User: One residue stands out at this site: a glutamate on a target helix, with mostly nonpolar neighbors. I have the sequences here, starting with the target, a fluoroacetyl-CoA-specific thioesterase-like protein from Dialister micraerophilus.
Target: MNLKTGLNATSTFKIKSTETAKFIKSGSLPVLATPVLCAYIEETCVKASENHLPKGFTTVGFHIELDHIAPSAVNSEISVVAKLIHVDGKKLEFEAIAKEKTKTIGHAKHLRMIVNKEKFISKLSNK
Starting minibinder: MRAVKDPERRTLPLSNEDDQARVFYAISDENEGASFISEDDYAELRFPNGGSIELRRRGDRYVLKVDGIDVREFRDMMRRAARELQ

This is the structural model for those sequences.
Amino acid sequence: MNLKTGLNATSTFKIKSTETAKFIKSGSLPVLATPVLCAYIEETCVKASENHLPKGFTTVGFHIELDHIAPSAVNSEISVVAKLIHVDGKKLEFEAIAKEKTKTIGHAKHLRMIVNKEKFISKLSNK
Amino acid sequence: MRAVKDPERRTLPLSNEDDQARVFYAISDENEGASFISEDDYAELRFPNGGSIELRRRGDRYVLKVDGIDVREFRDMMRRAARELQ
């Protein structure tokens, strides 16, 4: 297992018309929906750690605190940088920052648990 | 605005500011045993398995907390609920 603090990734997303608060009914404005920004951040945190896990293992996100501090319009480009800042056994802690150009539009703390793929999928299928 | 889901029955207030509450209520309606609370600047959904979703508004800012559930599943729930409210 090659997990160390400082592992990071960057992702870029272009906001689609189907990803606005108005479209998904999480708000009335045609701006990036907070739940979608949450998904962008989760994807980037997975990217930062996925190639450093033992064979047969993955991570499952079980906590996120997201401060979405500025609106973004359809077709705007959002960059997300995620960094692994703490490792405690199977628990991984990430920080993430989302920007539109140079403007910070959000930041998050995200927790993921390392799990065995087969065991986790088996439990999900039996529920 | 205030809304509290009674496990048996409740109605949500109707307004544009309530779209988030409507989505959360729809999610709770699809998940047996889930509970829902909505206040002026705070909404919370709790699942029987211990998971929760909290959304707090502060002006134009939002603080979202998702705990004890897969964040990808949260996104799927939100999309499905929004589709049903059309």
How does the starting design sit around that glutamate?

Reply: The glutamate is the target's E42. The binder's D70 sits close to it, like charge facing like charge, while V71 packs on it. Alongside, a binder strand (residues 61 to 68) pairs with the target strand running from V60 to H68. All of this is computed: the poses are models, and whether each edit helps or hurts binding is a prediction that no measurement has confirmed.

User: Start with R61F. R61 is on the pairing strand and packs on the target's I69. If you can, please tell me: with this variant, is the binder predicted to become less sticky toward the target?

Reply: Yes, much less sticky, by prediction. The model no longer settles on a placement, so F61 has no contacts to report. A likely reason is the lost positive charge, since the target's acidic D67 is close by. The parent sequence keeps R61.

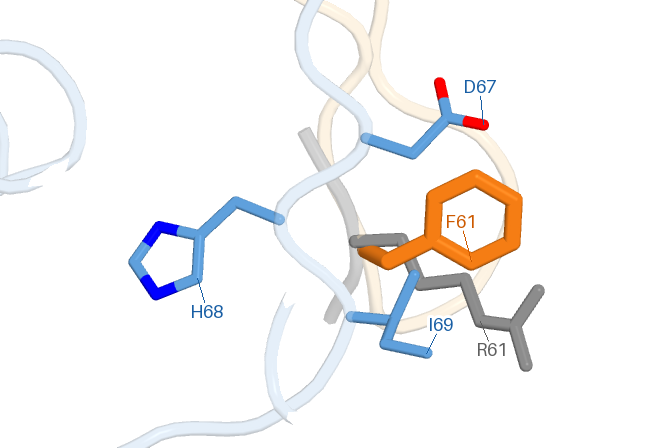
R61F in close-up, with the old side chain in gray, the new one in orange and the target's D67, H68 and I69 in blue. In every panel, a dashed line is a polar contact in that particular model; the text follows the consensus of the predictions, so the two can differ.

User: Next, I69V with F74R. I69, in the loop after the strand, only grazes the target's G61 and F62; F74, on the second helix, has no steady contact. Which direction does the predicted affinity move?

Reply: Downward, by a wide margin. The predicted pose is lost. Placing a charged arginine near the target's nonpolar P35 may be costly, but the two edits came together, so neither can be blamed alone. Both are dropped.

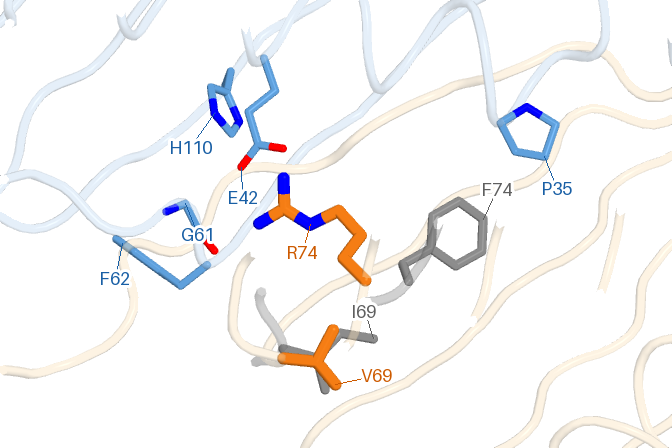
I69V and F74R laid onto the earlier design's pose, near the target's P35, E42, G61, F62 and H110.

User: Now K65M. K65 is on the strand and packs on the target's E65. I was wondering whether you might tell me if this change makes the binder a weaker one, by prediction.

Reply: Yes, a weaker binder is predicted, though the drop is less severe than the last two. M65 still packs on the target's E65 and adds H63. What it lacks is lysine's positive charge, which probably suits that glutamate better. K65 stays.

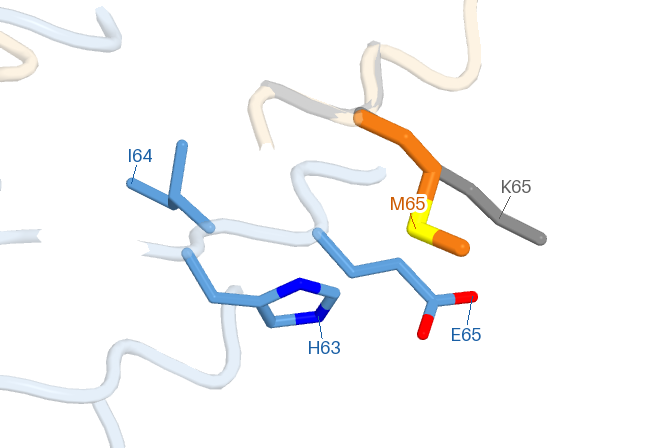
K65M in close-up, with the target's H63, I64 and E65.

User: Then Q20N with V71D. Q20, on the first helix, hydrogen-bonds to the backbone of the target's S26. V71, on the second helix, packs on the target's E42 and I64. Does the variant become less sticky in the predictions?

Reply: No, it becomes plainly stickier, as predicted. The pose shifts: N20 now hydrogen-bonds to the target's T34, and D71 forms a salt bridge with R112 and hydrogen bonds with G61. D71 also sits near E42, a like-charge cost that the arginine may outweigh. The edits aren't separated, so credit is shared. Both join the parent sequence.

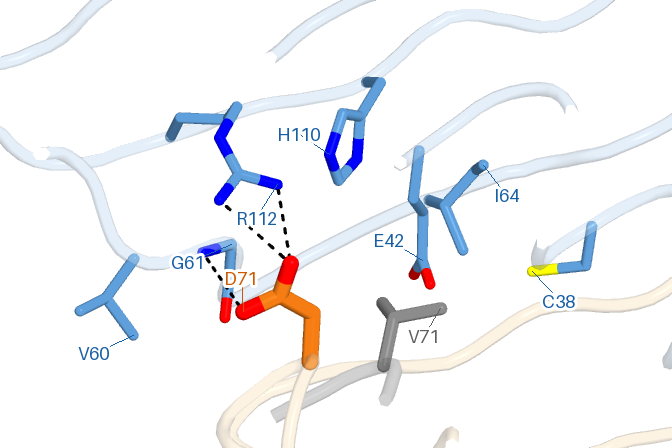
V71D in close-up, with the target's C38, E42, V60, G61, I64, H110 and R112.

User: On that new parent, take D18Q with A82Y. D18, in the loop before the first helix, brushes the target's K22; A82, late in the second helix, has no steady contact. Where does the predicted affinity go?

Reply: Downward, and far. No reliable placement remains. D18Q removes a negative charge near a lysine, and A82Y adds bulk; either could matter, and the pair doesn't say which. The parent is unchanged.

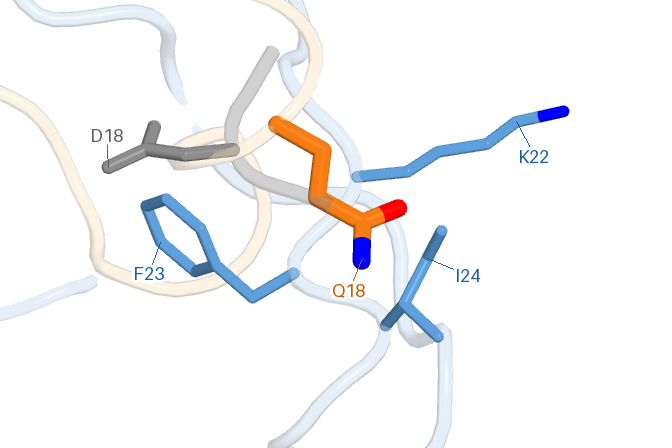
D18Q laid onto the earlier design's pose, near the target's K22, F23 and I24.

User: What about D19P with S28F? D19, on the first helix, packs on the target's A21 and K22 and hydrogen-bonds to K22's backbone. S28, on the same helix, has no steady contact. Is this predicted to be a weaker binder?

Reply: Not weaker, just about equivalent in the predictions. P19 can't make the old side-chain hydrogen bond, but it packs on the target's A21, K22 and F23, which may compensate. F28 still touches nothing steadily. With no clear gain, neither edit is carried forward.

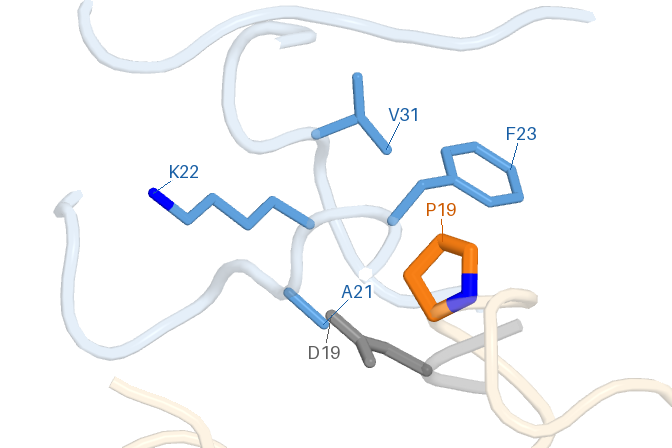
D19P in close-up, with the target's A21, K22, F23 and V31.

User: Back to the strand, with L64I and D67Q. L64 packs on the target's T34 and C38 and pairs through its backbone with L66; D67 hydrogen-bonds to the target's H63. Is the binder predicted to turn less sticky?

Reply: Yes, far less sticky is the prediction, with no dependable pose. Glutamine has lost aspartate's negative charge beside the histidine, and isoleucine is shaped differently from leucine. Which edit does the damage is unresolved. Both are dropped.

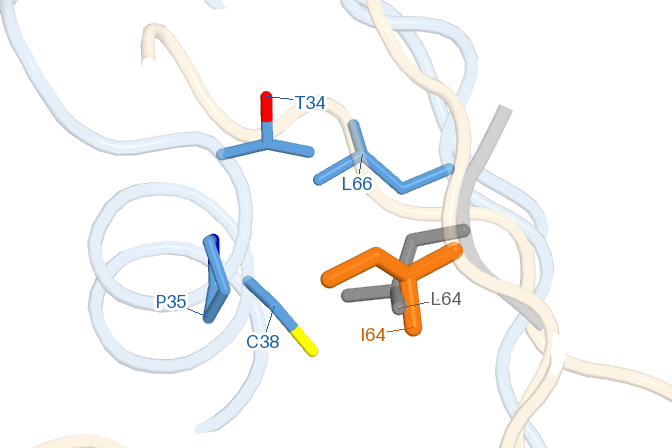
L64I laid onto the earlier design's pose, near the target's T34, P35, C38 and L66.

User: Then D67G alone, which removes the side chain that bonds to the target's H63. Which direction does the predicted affinity move?

Reply: Sharply downward. The model can't place this variant with confidence either. Here the edit stands alone, so the loss belongs to position 67: glycine has no side chain to hydrogen-bond with the histidine. D67 stays.

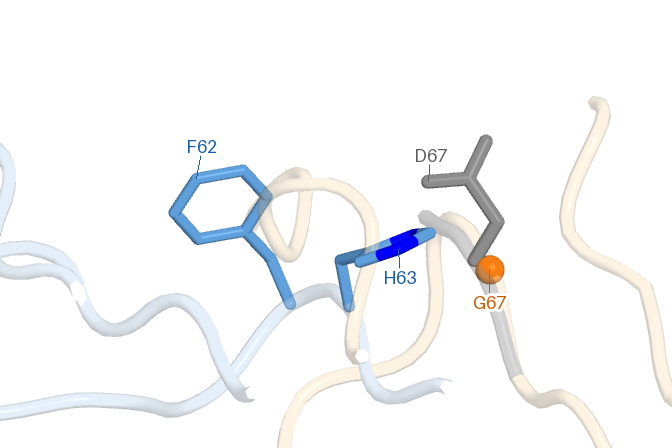
D67G laid onto the earlier design's pose, near the target's F62 and H63.

User: D19P again, this time with A21F. D19 has the contacts described before, and the binder's A21, also on the first helix, has no steady contact. Does this make a weaker binder, as predicted?

Reply: Not weaker; plainly stronger, in the predictions. P19 packs on the target's A21, S26 and S28, while F21 itself makes no steady contact. Elsewhere, L64 gains packing on L66, L85 on I24 and Q86 on F23, though N20 loses its bond to T34's side chain. The contacts don't show which edit matters. P19 and F21 both join the parent.

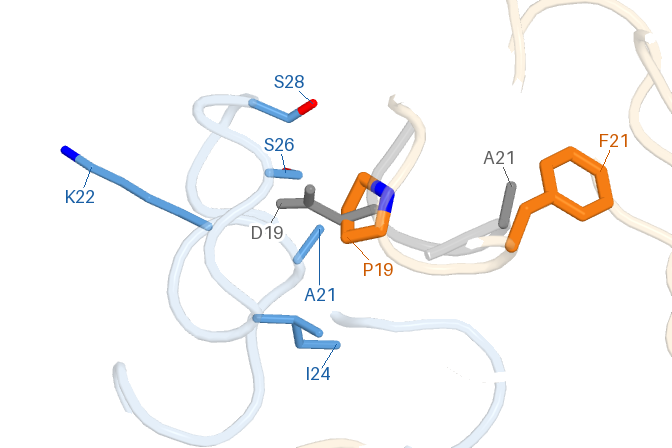
D19P and A21F in close-up, with the target's A21, K22, I24, S26 and S28.

User: Now V66L with I69F. V66, on the strand, pairs with the target's I64 and packs on it; I69 still only grazes G61 and F62. Less sticky, by prediction?

Reply: Yes, much less sticky is predicted. L66 keeps the pairing and adds packing on C38, but the pose shifts, and D71 loses its backbone pairing with G61 while P19 loses S26 and S28. The larger side chains may force that shift, though the edits can't be separated. The parent keeps V66 and I69.

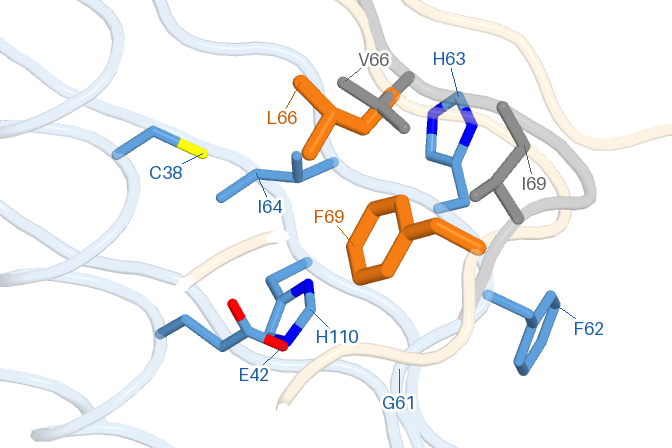
V66L and I69F in close-up, with the target's C38, E42, G61, F62, H63, I64 and H110.

User: K65H with D67F, then. K65 packs on the target's E65, and D67 bonds to H63. Where does the predicted affinity go?

Reply: A long way downward, with no trustworthy pose. Phenylalanine can't replace aspartate's charge or its hydrogen bond to the histidine, a likely part of the loss, but K65H may contribute too. Neither is kept.

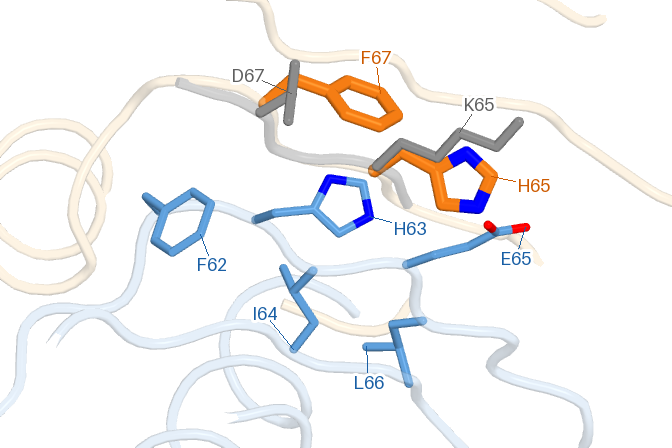
D67F and K65H laid onto the earlier design's pose, near the target's F62, H63, I64, E65 and L66.

User: How about L55K with D71R? L55, on the neighboring strand, just reaches the target's T34. D71 has its salt bridge with R112, its bonds to G61 and its like-charge neighbor E42. Is a weaker binder predicted?

Reply: Yes, a far weaker binder is predicted, and the pose is lost. R71 would put positive charge beside the target's R112, trading attraction for repulsion. That is the likelier problem, but L55K isn't cleared. The parent is unchanged.

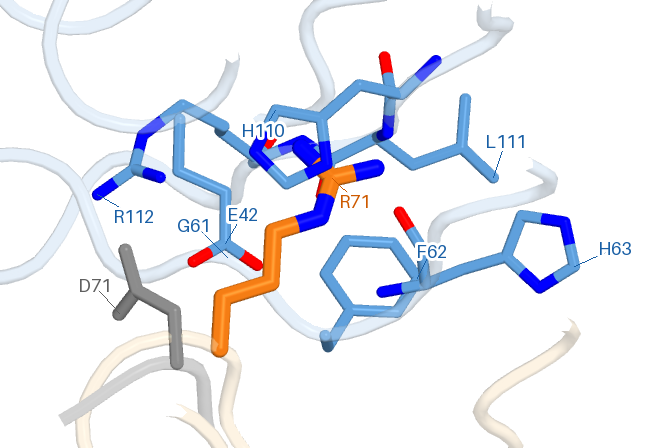
D71R laid onto the earlier design's pose, near the target's E42, G61, F62, H63, H110, L111 and R112.

User: P19W with G68E next. P19 packs on the target's A21, S26 and S28; G68, at the strand's end, pairs through its backbone with F62. Does the binder become less sticky, as predicted?

Reply: Yes, far less sticky by prediction, with no settled placement. Both edits put a much larger side chain where a compact residue sat, so crowding is plausible at either. Both are dropped.

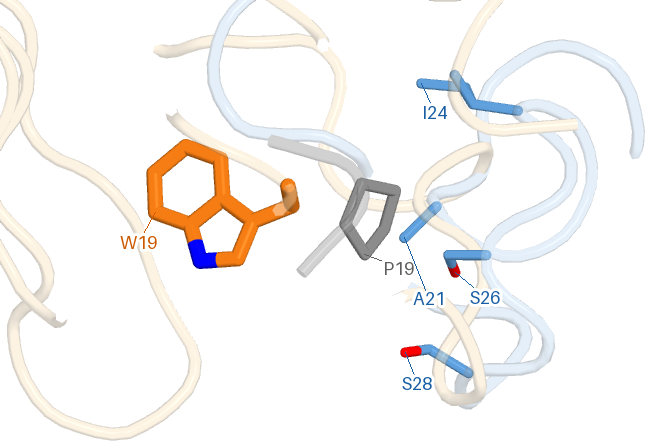
P19W laid onto the earlier design's pose, near the target's A21, I24, S26 and S28.

User: P13L is in a loop with no steady target contact. Which way does the predicted affinity move?

Reply: Far downward, and the pose goes with it. No interface contact explains this. Proline restricts the backbone, so the binder's own loop may depend on it. P13 stays.

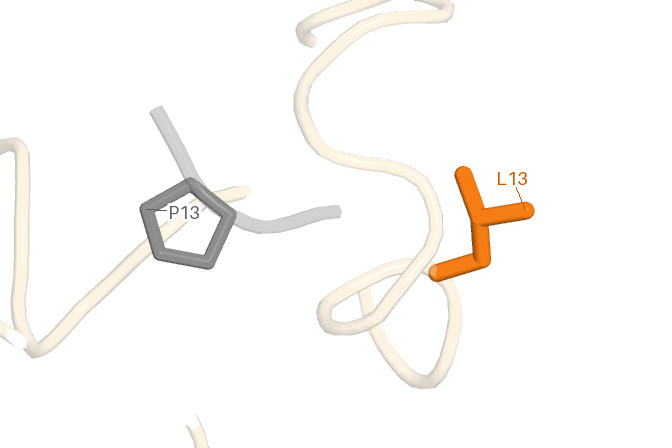
P13L laid onto the earlier design's pose, with no target residue close enough to be drawn.

User: Now P19Q with L64Y. P19 has the contacts just described; L64 packs on the target's T34, C38 and L66. Is this a weaker binder in the predictions?

Reply: Yes, a much weaker one is predicted, again without a reliable pose. Tyrosine is bulkier and more polar than leucine, which may not suit that mostly nonpolar spot, but P19Q shares the suspicion. Both are rejected.

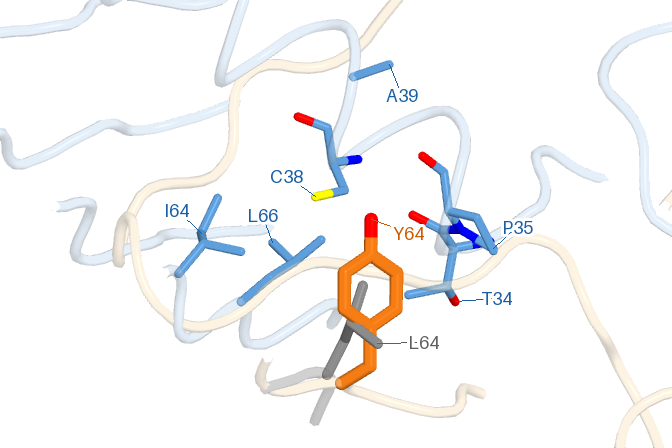
L64Y laid onto the earlier design's pose, near the target's T34, P35, C38, A39, I64 and L66.

User: V66I by itself: V66 pairs with the target's I64 and packs on it. Does it turn the binder less sticky, by prediction?

Reply: No, plainly stickier is the prediction. I66 keeps both contacts with I64 and adds a backbone hydrogen bond to H63, even as P19 loses S26 and S28 and L85 loses I24. The extra nonpolar bulk against I64 probably helps. I66 joins the parent sequence.

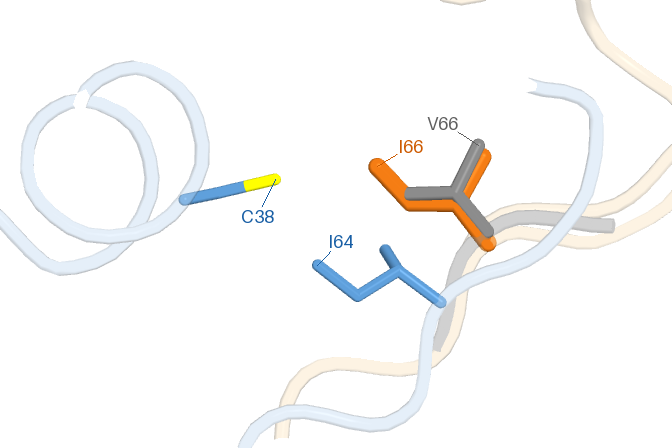
V66I in close-up, with the target's C38 and I64.

User: V23L, on the first helix, where V23 just brushes the target's F23. Which direction for the predicted affinity?

Reply: Downward, plainly but not drastically. L23 gains packing on P35, yet I66 loses its backbone hydrogen bond to H63. The larger side chain may disturb the fit slightly; the contacts don't settle it. V23 stays.

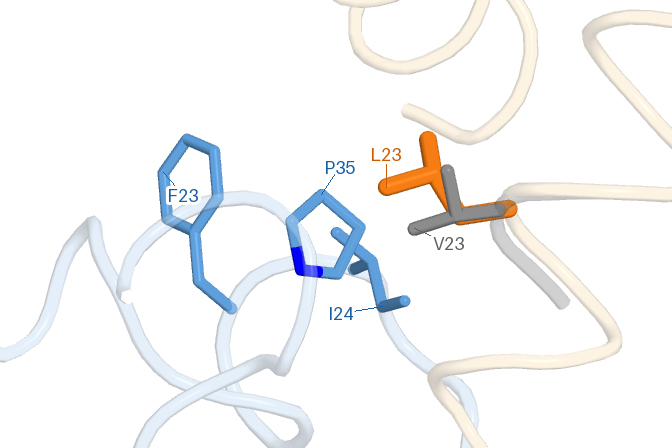
V23L in close-up, with the target's F23, I24 and P35.

User: Y62F with D71G. Y62 pairs through its backbone with the target's H68, and D71 holds R112 and G61. Is a weaker binder predicted?

Reply: Yes, a far weaker one, by prediction. F62 keeps the pairing, but G71 has no charge for R112, and the shifted pose also loses R75's salt bridge with E42. The lost charge at 71 is a reasonable suspect, though Y62F came with it. Neither is kept.

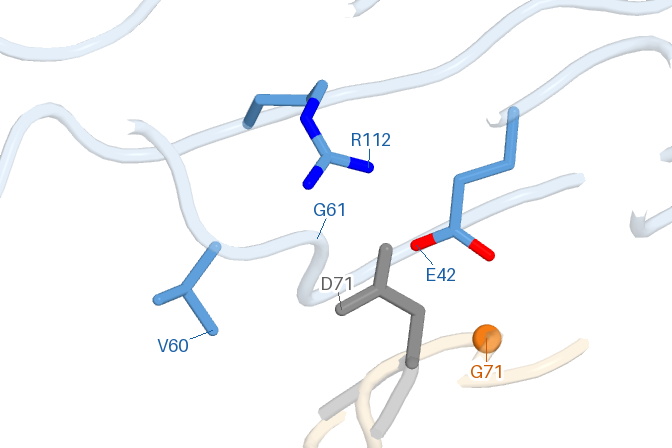
D71G in close-up, with the target's E42, V60, G61 and R112.

User: And Y62S alone, with the same backbone pairing at stake. Less sticky, as predicted?

Reply: Yes, far less sticky is predicted. The pairing with H68 survives, but N20 loses its hydrogen bond to T34's backbone. Serine gives up tyrosine's large aromatic ring, which may matter to the binder's own packing; the contacts alone don't explain so large a drop. Y62 stays.

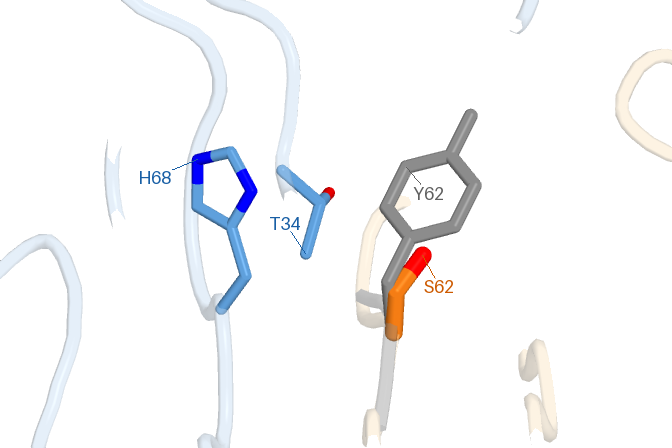
Y62S in close-up, with the target's T34 and H68.

User: So which design is the overall best?

Reply: The parent sequence as it now stands, with D19P, Q20N, A21F, V66I and V71D. It is predicted to bind far better than the starting design.
Final design: MRAVKDPERRTLPLSNEDPNFRVFYAISDENEGASFISEDDYAELRFPNGGSIELRRRGDRYVLKIDGIDDREFRDMMRRAARELQ

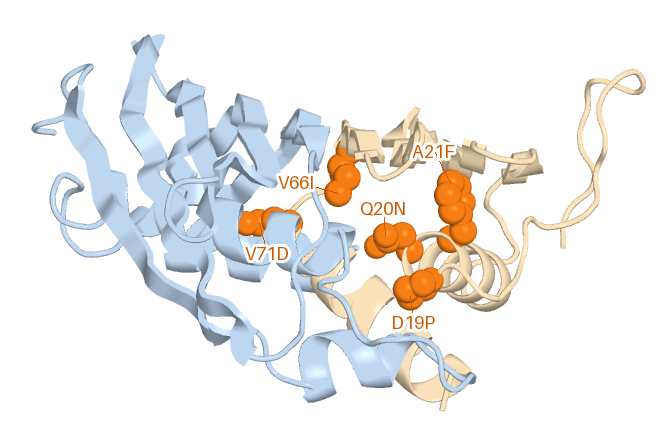
The whole final complex, target in pale blue and binder in pale orange, with the side chains that differ from the start as orange spheres.

User: What does this target want from a binder, then?

Reply: The predictions favor a strand that pairs with the target's I64, L66 and H68, with the right side chains along it. Position 66 favors isoleucine against I64. Position 64 holds leucine against T34, C38 and L66; isoleucine and tyrosine both came with steep losses, but each had a partner edit. Position 67 needs an acid for H63, the clearest lesson here, since glycine alone undoes the predicted binding. Positive charge suits 61, near D67, and 65, near E65. Tyrosine at 62 should stay, even though its visible contact is only through the backbone.

On the second helix, an acid at 71 can reach R112 and G61, and R75 can pair with E42, though no edit tested R75. F74 and M78 offer nonpolar surface to P35. On the first helix, N20 reaches T34's backbone, and P19 with F21 is favored as a pair, not proven singly.

What to avoid, on these predictions: swapping away the charges at 61, 65 or 67, placing positive charge beside R112, and assuming that a residue without target contacts, such as P13, is free to change.